The chosen site on invasion protein IalB from Roseobacteraceae poses a mixed chemical problem: a binder must cover hydrophobic side chains on β-strands while accommodating exposed backbone groups and acidic loops beside them. All structures and binding outcomes described here are computed rather than measured.

Target: MRWLLQAFVIAALPALSTEAAAQQDQGEAAEVILFKCFFDWRCDPNRKCDHAGLDLRIRHNTDTNKAEFLGDHGSPLDTVGVHIGDRSVSFLSYQISGAVDVTTIALMDGEAIHTSHRIKGITMTPEQYLGECIALPSSE

Starting minibinder: RKRAPRPRSTTPKGKELDPKLDAVDEIFDVIVEEHAKEAAKVLEAAKEAGASEKEQRKTENRGNFGMVRILTEAAVLKEALREAAQ

In silico complex, binder last:
């Protein structure tokens, strides 16, 4: 495992390092970060927010720089673009229909916003979800 | 113990590209290992200072997001190198 999240988690558990090191050496075909995001609030453009649970998972292959939004049971839903800035990483999905989804995660603490731009009928319906993400070194 | 082999291109077409990708991997492996050591030290210091489990989880996650930055920058560079070779 070259990617630090996998090595970081395993290196932080030295009680398992002798056996885990043997197993870690055999499986690193992919350098993957899993993001688990939990959004507790949904807000509309008029700043009205209500409780709306959205759980979102993102898988980022750090060898190829390809990422995917994941659906239930871990199956890929969308391939997304990755943009890294000084203070945040963003995952952008845009559909042939013109709909756009963006997940932006603050690199300091994992605070996150997921924004969806959709047209429902003839009305543009932007939604923002507010929450946080955790980053994990290997997929779960 | 052999580090898990990266799928390296050994084809003649990829000879010049493969060494550049390998060099990126070698450089970032060092940066990655140093960050992992530092993040582990920060987490242990928080534990020794009596930080709550919530504070420890935040500290761990901050370290993980530092790694997200490092690994994503490496990924962007490798992607650019692959595109330049096409």
């Amino acid at each position: 495992m070259r990617w630090l999240l996998q090595a970081f988690v395993i290196a932080a558990l030295p009680a398992l390092s002798t056996e885990a090191a043997a197993q870690q050496d055999q499986g690193e075909a992919a350098e993957v970060i899993l993001f688990k995001c939990f959004f507790d609030w949904r807000c509309d453009p008029n700043r009205k927010c209500d409780h709306a649970g959205l759980d979102l998972r993102i898988r980022h292959n750090t060898d190829t720089n390809k990422a995917e939004f994941l659906g239930d049971h871990g199956s890929p839903l969308d391939t997304v673009g990755v943009h890294i800035g000084d203070r945040s990483v963003s995952f952008l999905s845009y559909q042939i229909s013109g709909a756009v989804d963006v997940t932006t995660i603050a690199l300091m603490d994992g605070e996150a916003i997921h924004t969806s731009h959709r047209i429902k009928g003839i009305t543009m319906t932007p939604e923002q979800y507010l929450g946080e993400c955790i980053a994990l070194p290997s997929s779960e | 113990r052999k580090r898990a082999p990266r799928p390296r291109s050994t084809t003649p077409k990829g000879k010049e590209l493969d060494p550049k990708l390998d060099a990126v991997d070698e450089i970032f492996d060092v940066i990655v290992e140093e960050h992992a050591k530092e993040a582990a030290k920060v987490l242990e210091a928080a534990k020794e200072a009596g930080a709550s489990e919530k504070e420890q989880r935040k500290t761990e996650n901050r370290g993980n997001f530092g790694m997200v930055r490092i690994l994503t920058e490496a990924a962007v560079l490798k992607e650019a190198l692959r595109e330049a070779a096409q």

The 86-residue binder begins with its second helix across the site. Its N61 and N64 hydrogen-bond to the target's backbone, F65 and V68 cover hydrophobic surface, and R69, K78 and R82 pair with target aspartates.

## Candidate 1: R6W, A75N

Together, R6W and A75N are predicted to impair binding severely. Binder R6 has no stable contact, whereas A75 rests against target T62 and N65. The candidate cannot be placed reliably, so crowding by the larger asparagine is only a possibility.

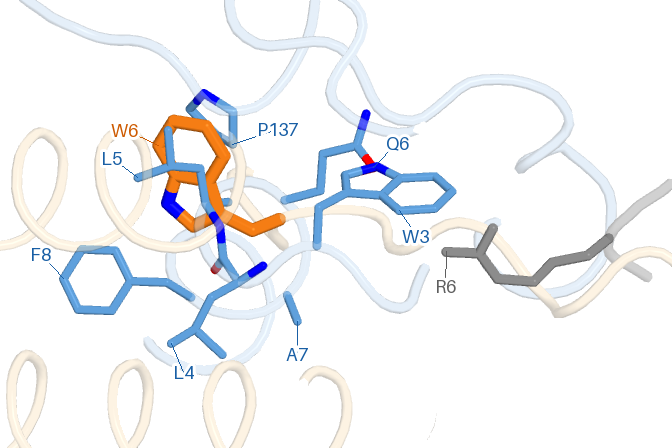
R6W overlaid on the earlier pose near target W3, L4 and F8, with the old side chain gray, the new one orange and target residues blue. Here and below, any dashes link polar atoms that lie close in one sampled model; the text counts only contacts that most of the models share.

## Candidate 2: R8A, D29G, T72R

The combination of R8A, D29G and T72R is computed to be strongly unfavorable. Of the original residues, only T72 touches the target, at H60 and I84. No credible pose emerges; a partly buried arginine charge or a helix loosened by glycine could be responsible.

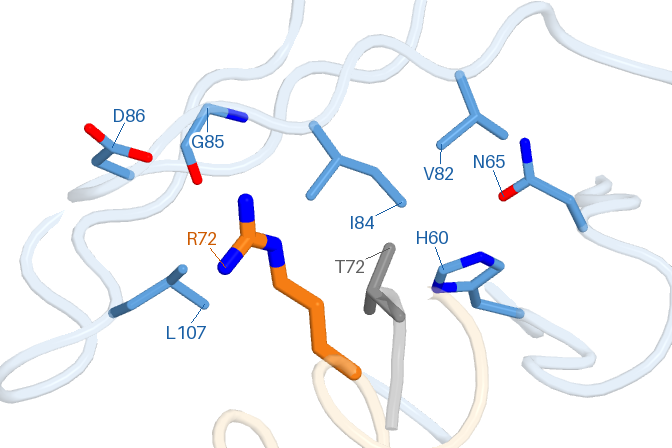
T72R beside target H60, N65 and I84.

## Candidate 3: N64K, A75Y, E79N

N64K, A75Y and E79N are predicted to be very harmful. They replace the binder's hydrogen-bond partners for target A135 and N65 and put a ring where alanine meets target T62. With no dependable pose, these effects cannot be separated.

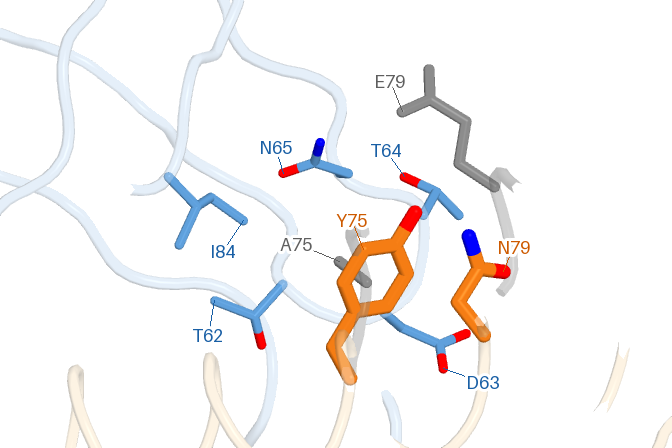
A75Y and E79N near target T62, D63 and N65.

## Candidate 4: E44Q, F65M, T72N

E44Q, F65M and T72N are predicted to improve binding, and all enter the working design. Flexible M65 keeps the phenylalanine's hydrophobic partners, including target F35, I105 and L107. Binder N72 retains target I84 but leaves H60, and position 44 stays out of contact.

As the pose shifts, binder V68 gains target L107 and binder V76 gains target I84, while some contacts with target N65 and D63 lapse. Better hydrophobic seating may outweigh those losses, though no single change can be credited.

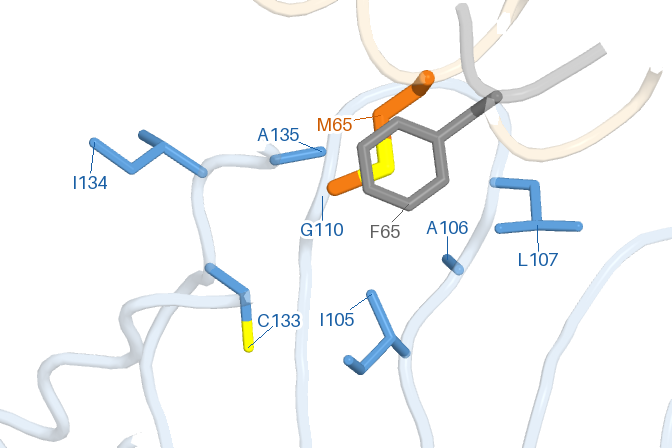
F65M among target I105, L107 and C133.

## Candidate 5: E34Y, H35Y, V76H

Introducing E34Y, H35Y and V76H is computed to be highly unfavorable. Binder positions 34 and 35 make no lasting contact before or after, and H76 only grazes target I84, where valine sits snugly. Lost packing may contribute, as may disturbance of the first helix.

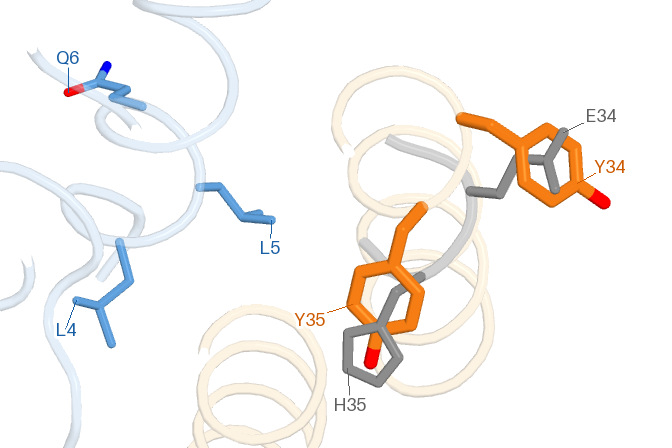
H35Y and E34Y with target L4, L5 and Q6.

## Candidate 6: K78I, R82F

K78I with R82F is predicted to impair binding. Target D63 loses a salt bridge from the lysine and a backbone hydrogen bond from the arginine, and the binder adopts a different pose. Hydrophobic side chains can supply neither interaction, which probably explains the setback.

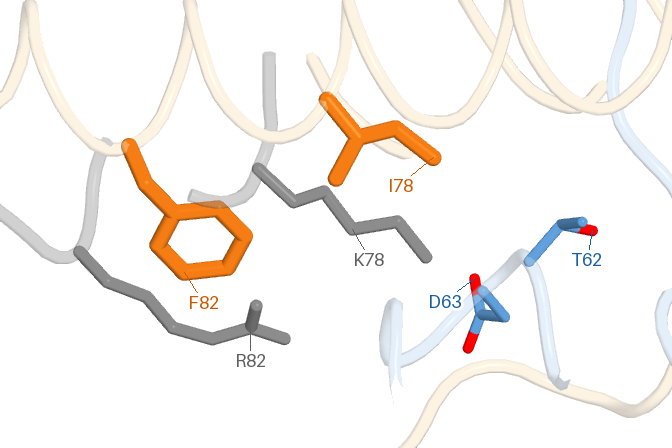
K78I and R82F beside target T62 and D63.

## Candidate 7: V32E, M65F, N72W

V32E, M65F and N72W are predicted to be harmless but bring no clear gain, so the working design stands. In a different pose, binder F65 covers much the same patch as methionine, and position 32 remains uninvolved. W72 reaches beyond target I84 to I33, F35 and V89 and hydrogen-bonds to target H60. These added contacts do not explain the neutral result.

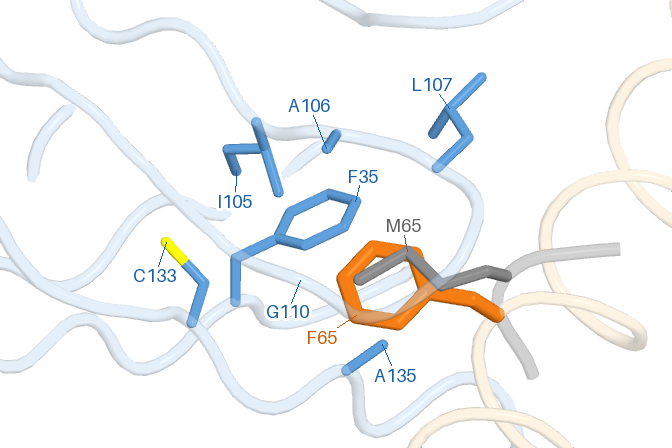
M65F among target F35, I105 and L107.

## Candidate 8: K2Y, I70F

The pair K2Y and I70F is computed to be unfavorable. Neither position holds a target contact in either form, but the pose shifts and binder E79 leaves target N65. The effect seems indirect.

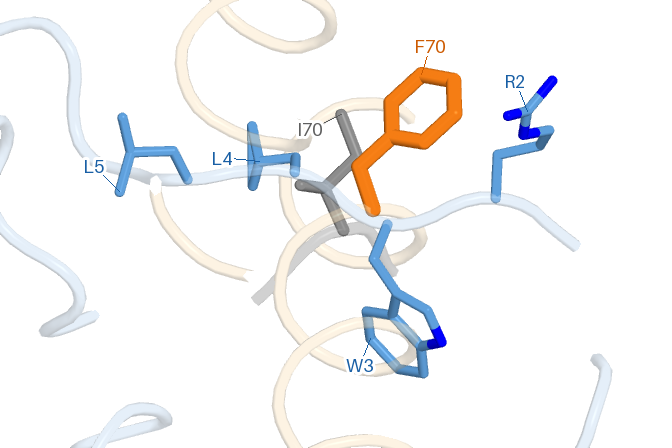
I70F near target R2, W3 and L4.

## Candidate 9: N72L, E73R

N72L and E73R are predicted to be harmful. Leucine extends the packing from target I84 to V89 and L107, and R73 turns repulsion with target D86 into a salt bridge, joined by binder R69. However, binder N64, V68 and L71 lose packing on target A135, L107 and T62, respectively. The local gains may come at the expense of the whole helix's fit.

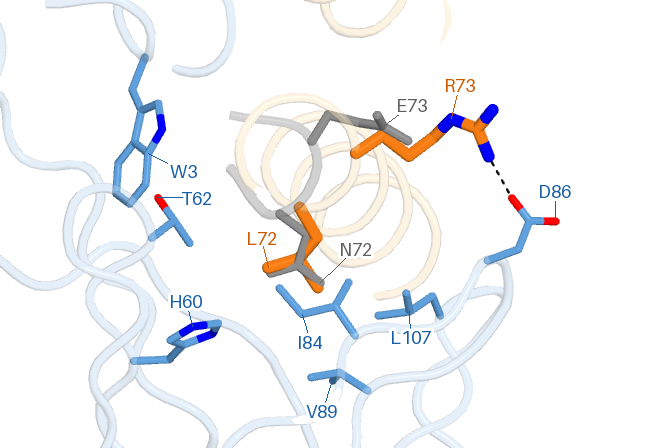
N72L and E73R with target I84, D86 and V89.

## Candidate 10: R6N, R69I

Combining R6N and R69I is predicted to impair binding sharply. Binder R6 has no regular partner, and R69 only brushes target D86 in the working design. Losing positive charge near that acidic loop may matter, but the candidate yields no trustworthy pose and the old contacts explain little.

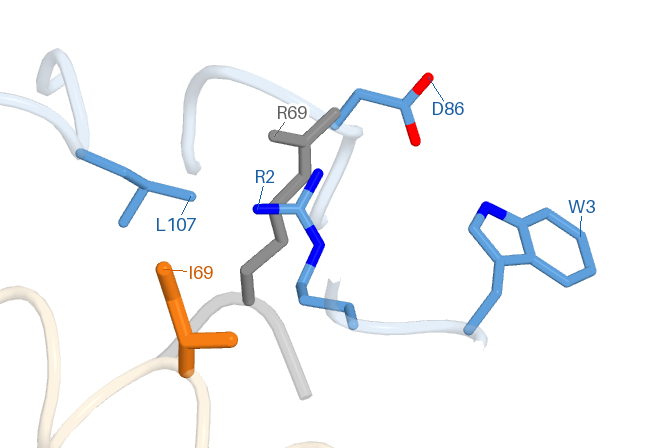
R69I near target D86 and L107.

## Candidate 11: K2S, R6E, E34A

K2S, R6E and E34A are computed to be roughly neutral and are not kept. None of these positions engages the target before or after. Tolerance of a charge reversal at binder position 6 suggests that A75N and R69I are the likelier culprits in candidates 1 and 10.

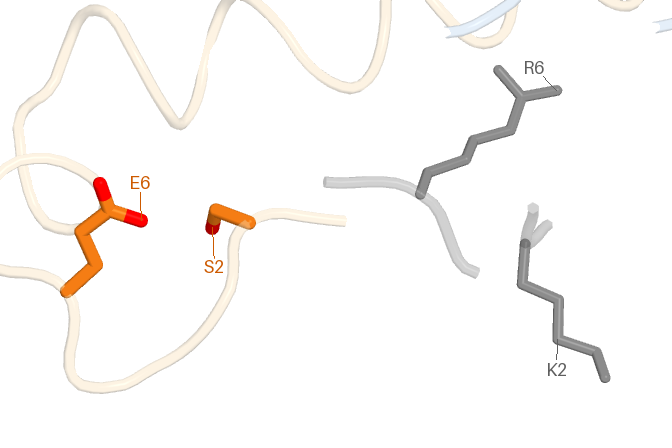
K2S and R6E with the old binder overlaid on the new pose and no target residue close enough to draw.

## Candidate 12: A36Q, M65L, R69W

The set A36Q, M65L and R69W is computed to be unfavorable. Branched L65 loses methionine's contacts with target F35, I105, C133 and I134, suggesting a shallower fit. W69 trades a glancing contact with target D86 for packing on target R87 and L107, while binder position 36 remains out of contact. Binder A75, E79 and R82 also lose interactions, so the cost may be shared.

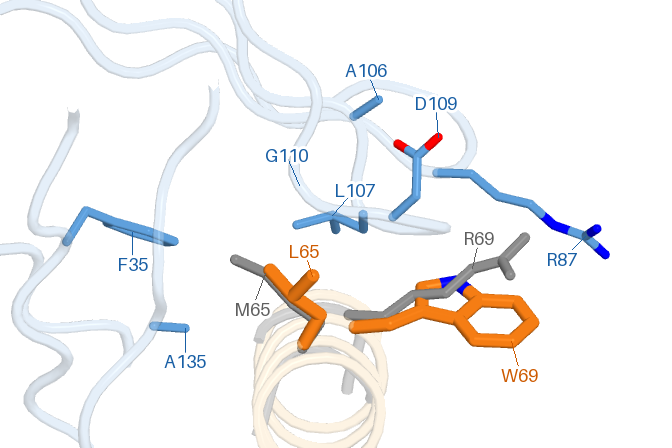
M65L and R69W with target F35, R87 and L107.

## Candidate 13: E73Q, L77I

E73Q and L77I are predicted to be helpful, and both join the working design. Glutamine removes a negative charge beside target D86, which now forms a salt bridge with binder R69. Neither residue at binder position 77 engages the target. Relief of repulsion is a plausible reason, although it is not isolated here and does not suffice in candidate 9.

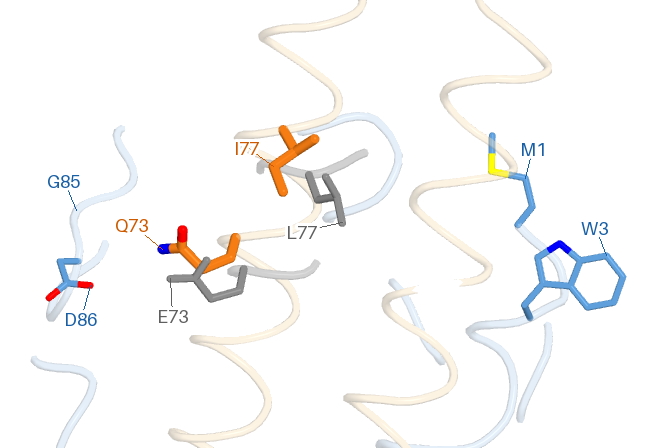
E73Q and L77I near target G85 and D86.

## Candidate 14: E60I, N61L

E60I plus N61L is predicted to be severely harmful. Binder E60 has no steady partner, but N61 hydrogen-bonds to the backbone of target C133 and A135. Leucine's side chain cannot do so, which may be why no convincing pose is found.

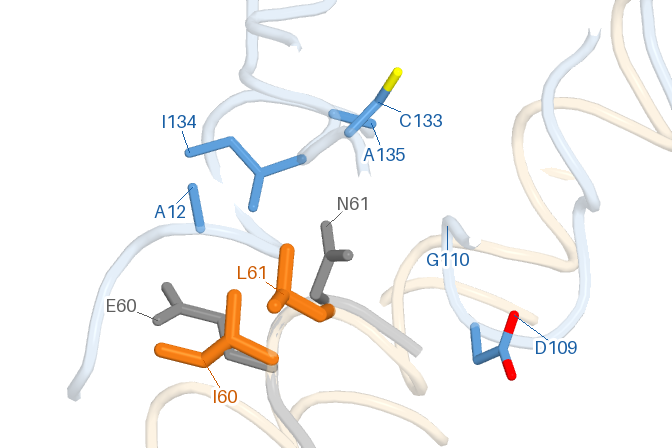
N61L and E60I overlaid on the earlier pose near target C133, I134 and A135.

## Candidate 15: N61H, E79S

Making N61H and E79S is computed to be strongly unfavorable, again leaving the pose uncertain. Histidine is polar but probably cannot match asparagine's geometry against the target backbone. Shortening binder E79 may also sacrifice its packing on target N65.

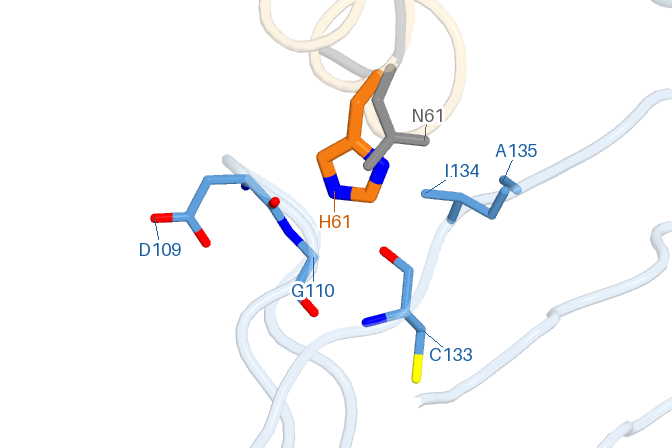
N61H overlaid on the earlier pose beside target C133, I134 and A135.

## Candidate 16: R8K, V30P

R8K and V30P are predicted to improve binding and are carried forward. Neither position contacts the target consistently before or after, but the pose shifts and binder K78 gains packing on target D63. Proline might reshape the first helix; the contacts alone do not establish a cause.

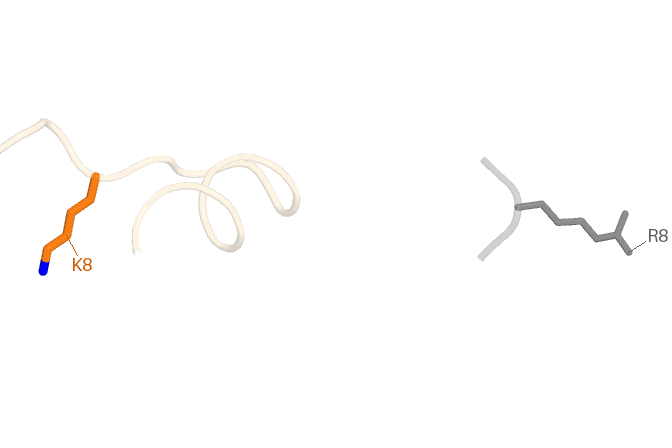
R8K with the old binder overlaid on the new pose and no target residue within drawing range.

## What the predictions favor

Candidate 16 is the best design overall and is predicted to bind far better than the start. It carries R8K, V30P, E44Q, F65M, T72N, E73Q and L77I.

Final sequence: RKRAPRPKSTTPKGKELDPKLDAVDEIFDPIVEEHAKEAAKVLQAAKEAGASEKEQRKTENRGNMGMVRILNQAAVIKEALREAAQ

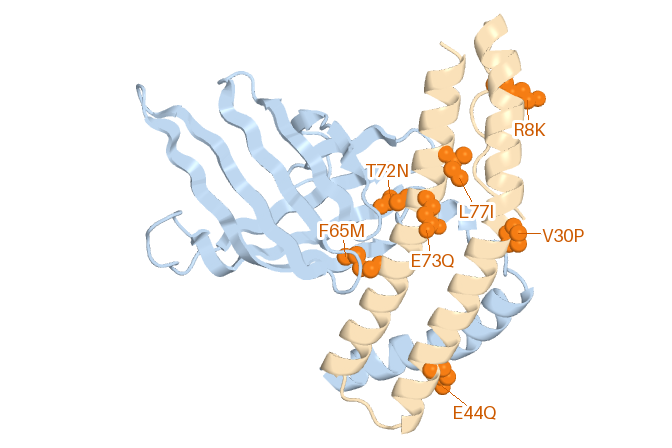
The final complex, with the target pale blue, the binder pale orange and side chains that differ from the start as orange spheres.

The predictions favor a helix with a hydrophobic middle and polar anchors at both ends, although every preference is inferred from grouped changes. At one end, binder N61 and N64 offer amides to the target backbone around A135. In the middle, binder position 65 suits methionine or phenylalanine, which reach target F35 and I105, supported by nonpolar V68, L71 and V76 and a small A75 on the binder. At the other end, basic K78 and R82 engage target D63.

Near target D86, the favored binder arrangement is arginine at 69 with neutral glutamine at 73. Binder position 72 accommodates asparagine, and candidates with more packing there show no predicted gain. The predictions argue against replacing binder N61, enlarging A75, or exchanging the basic residues facing the acidic loops for hydrophobic ones.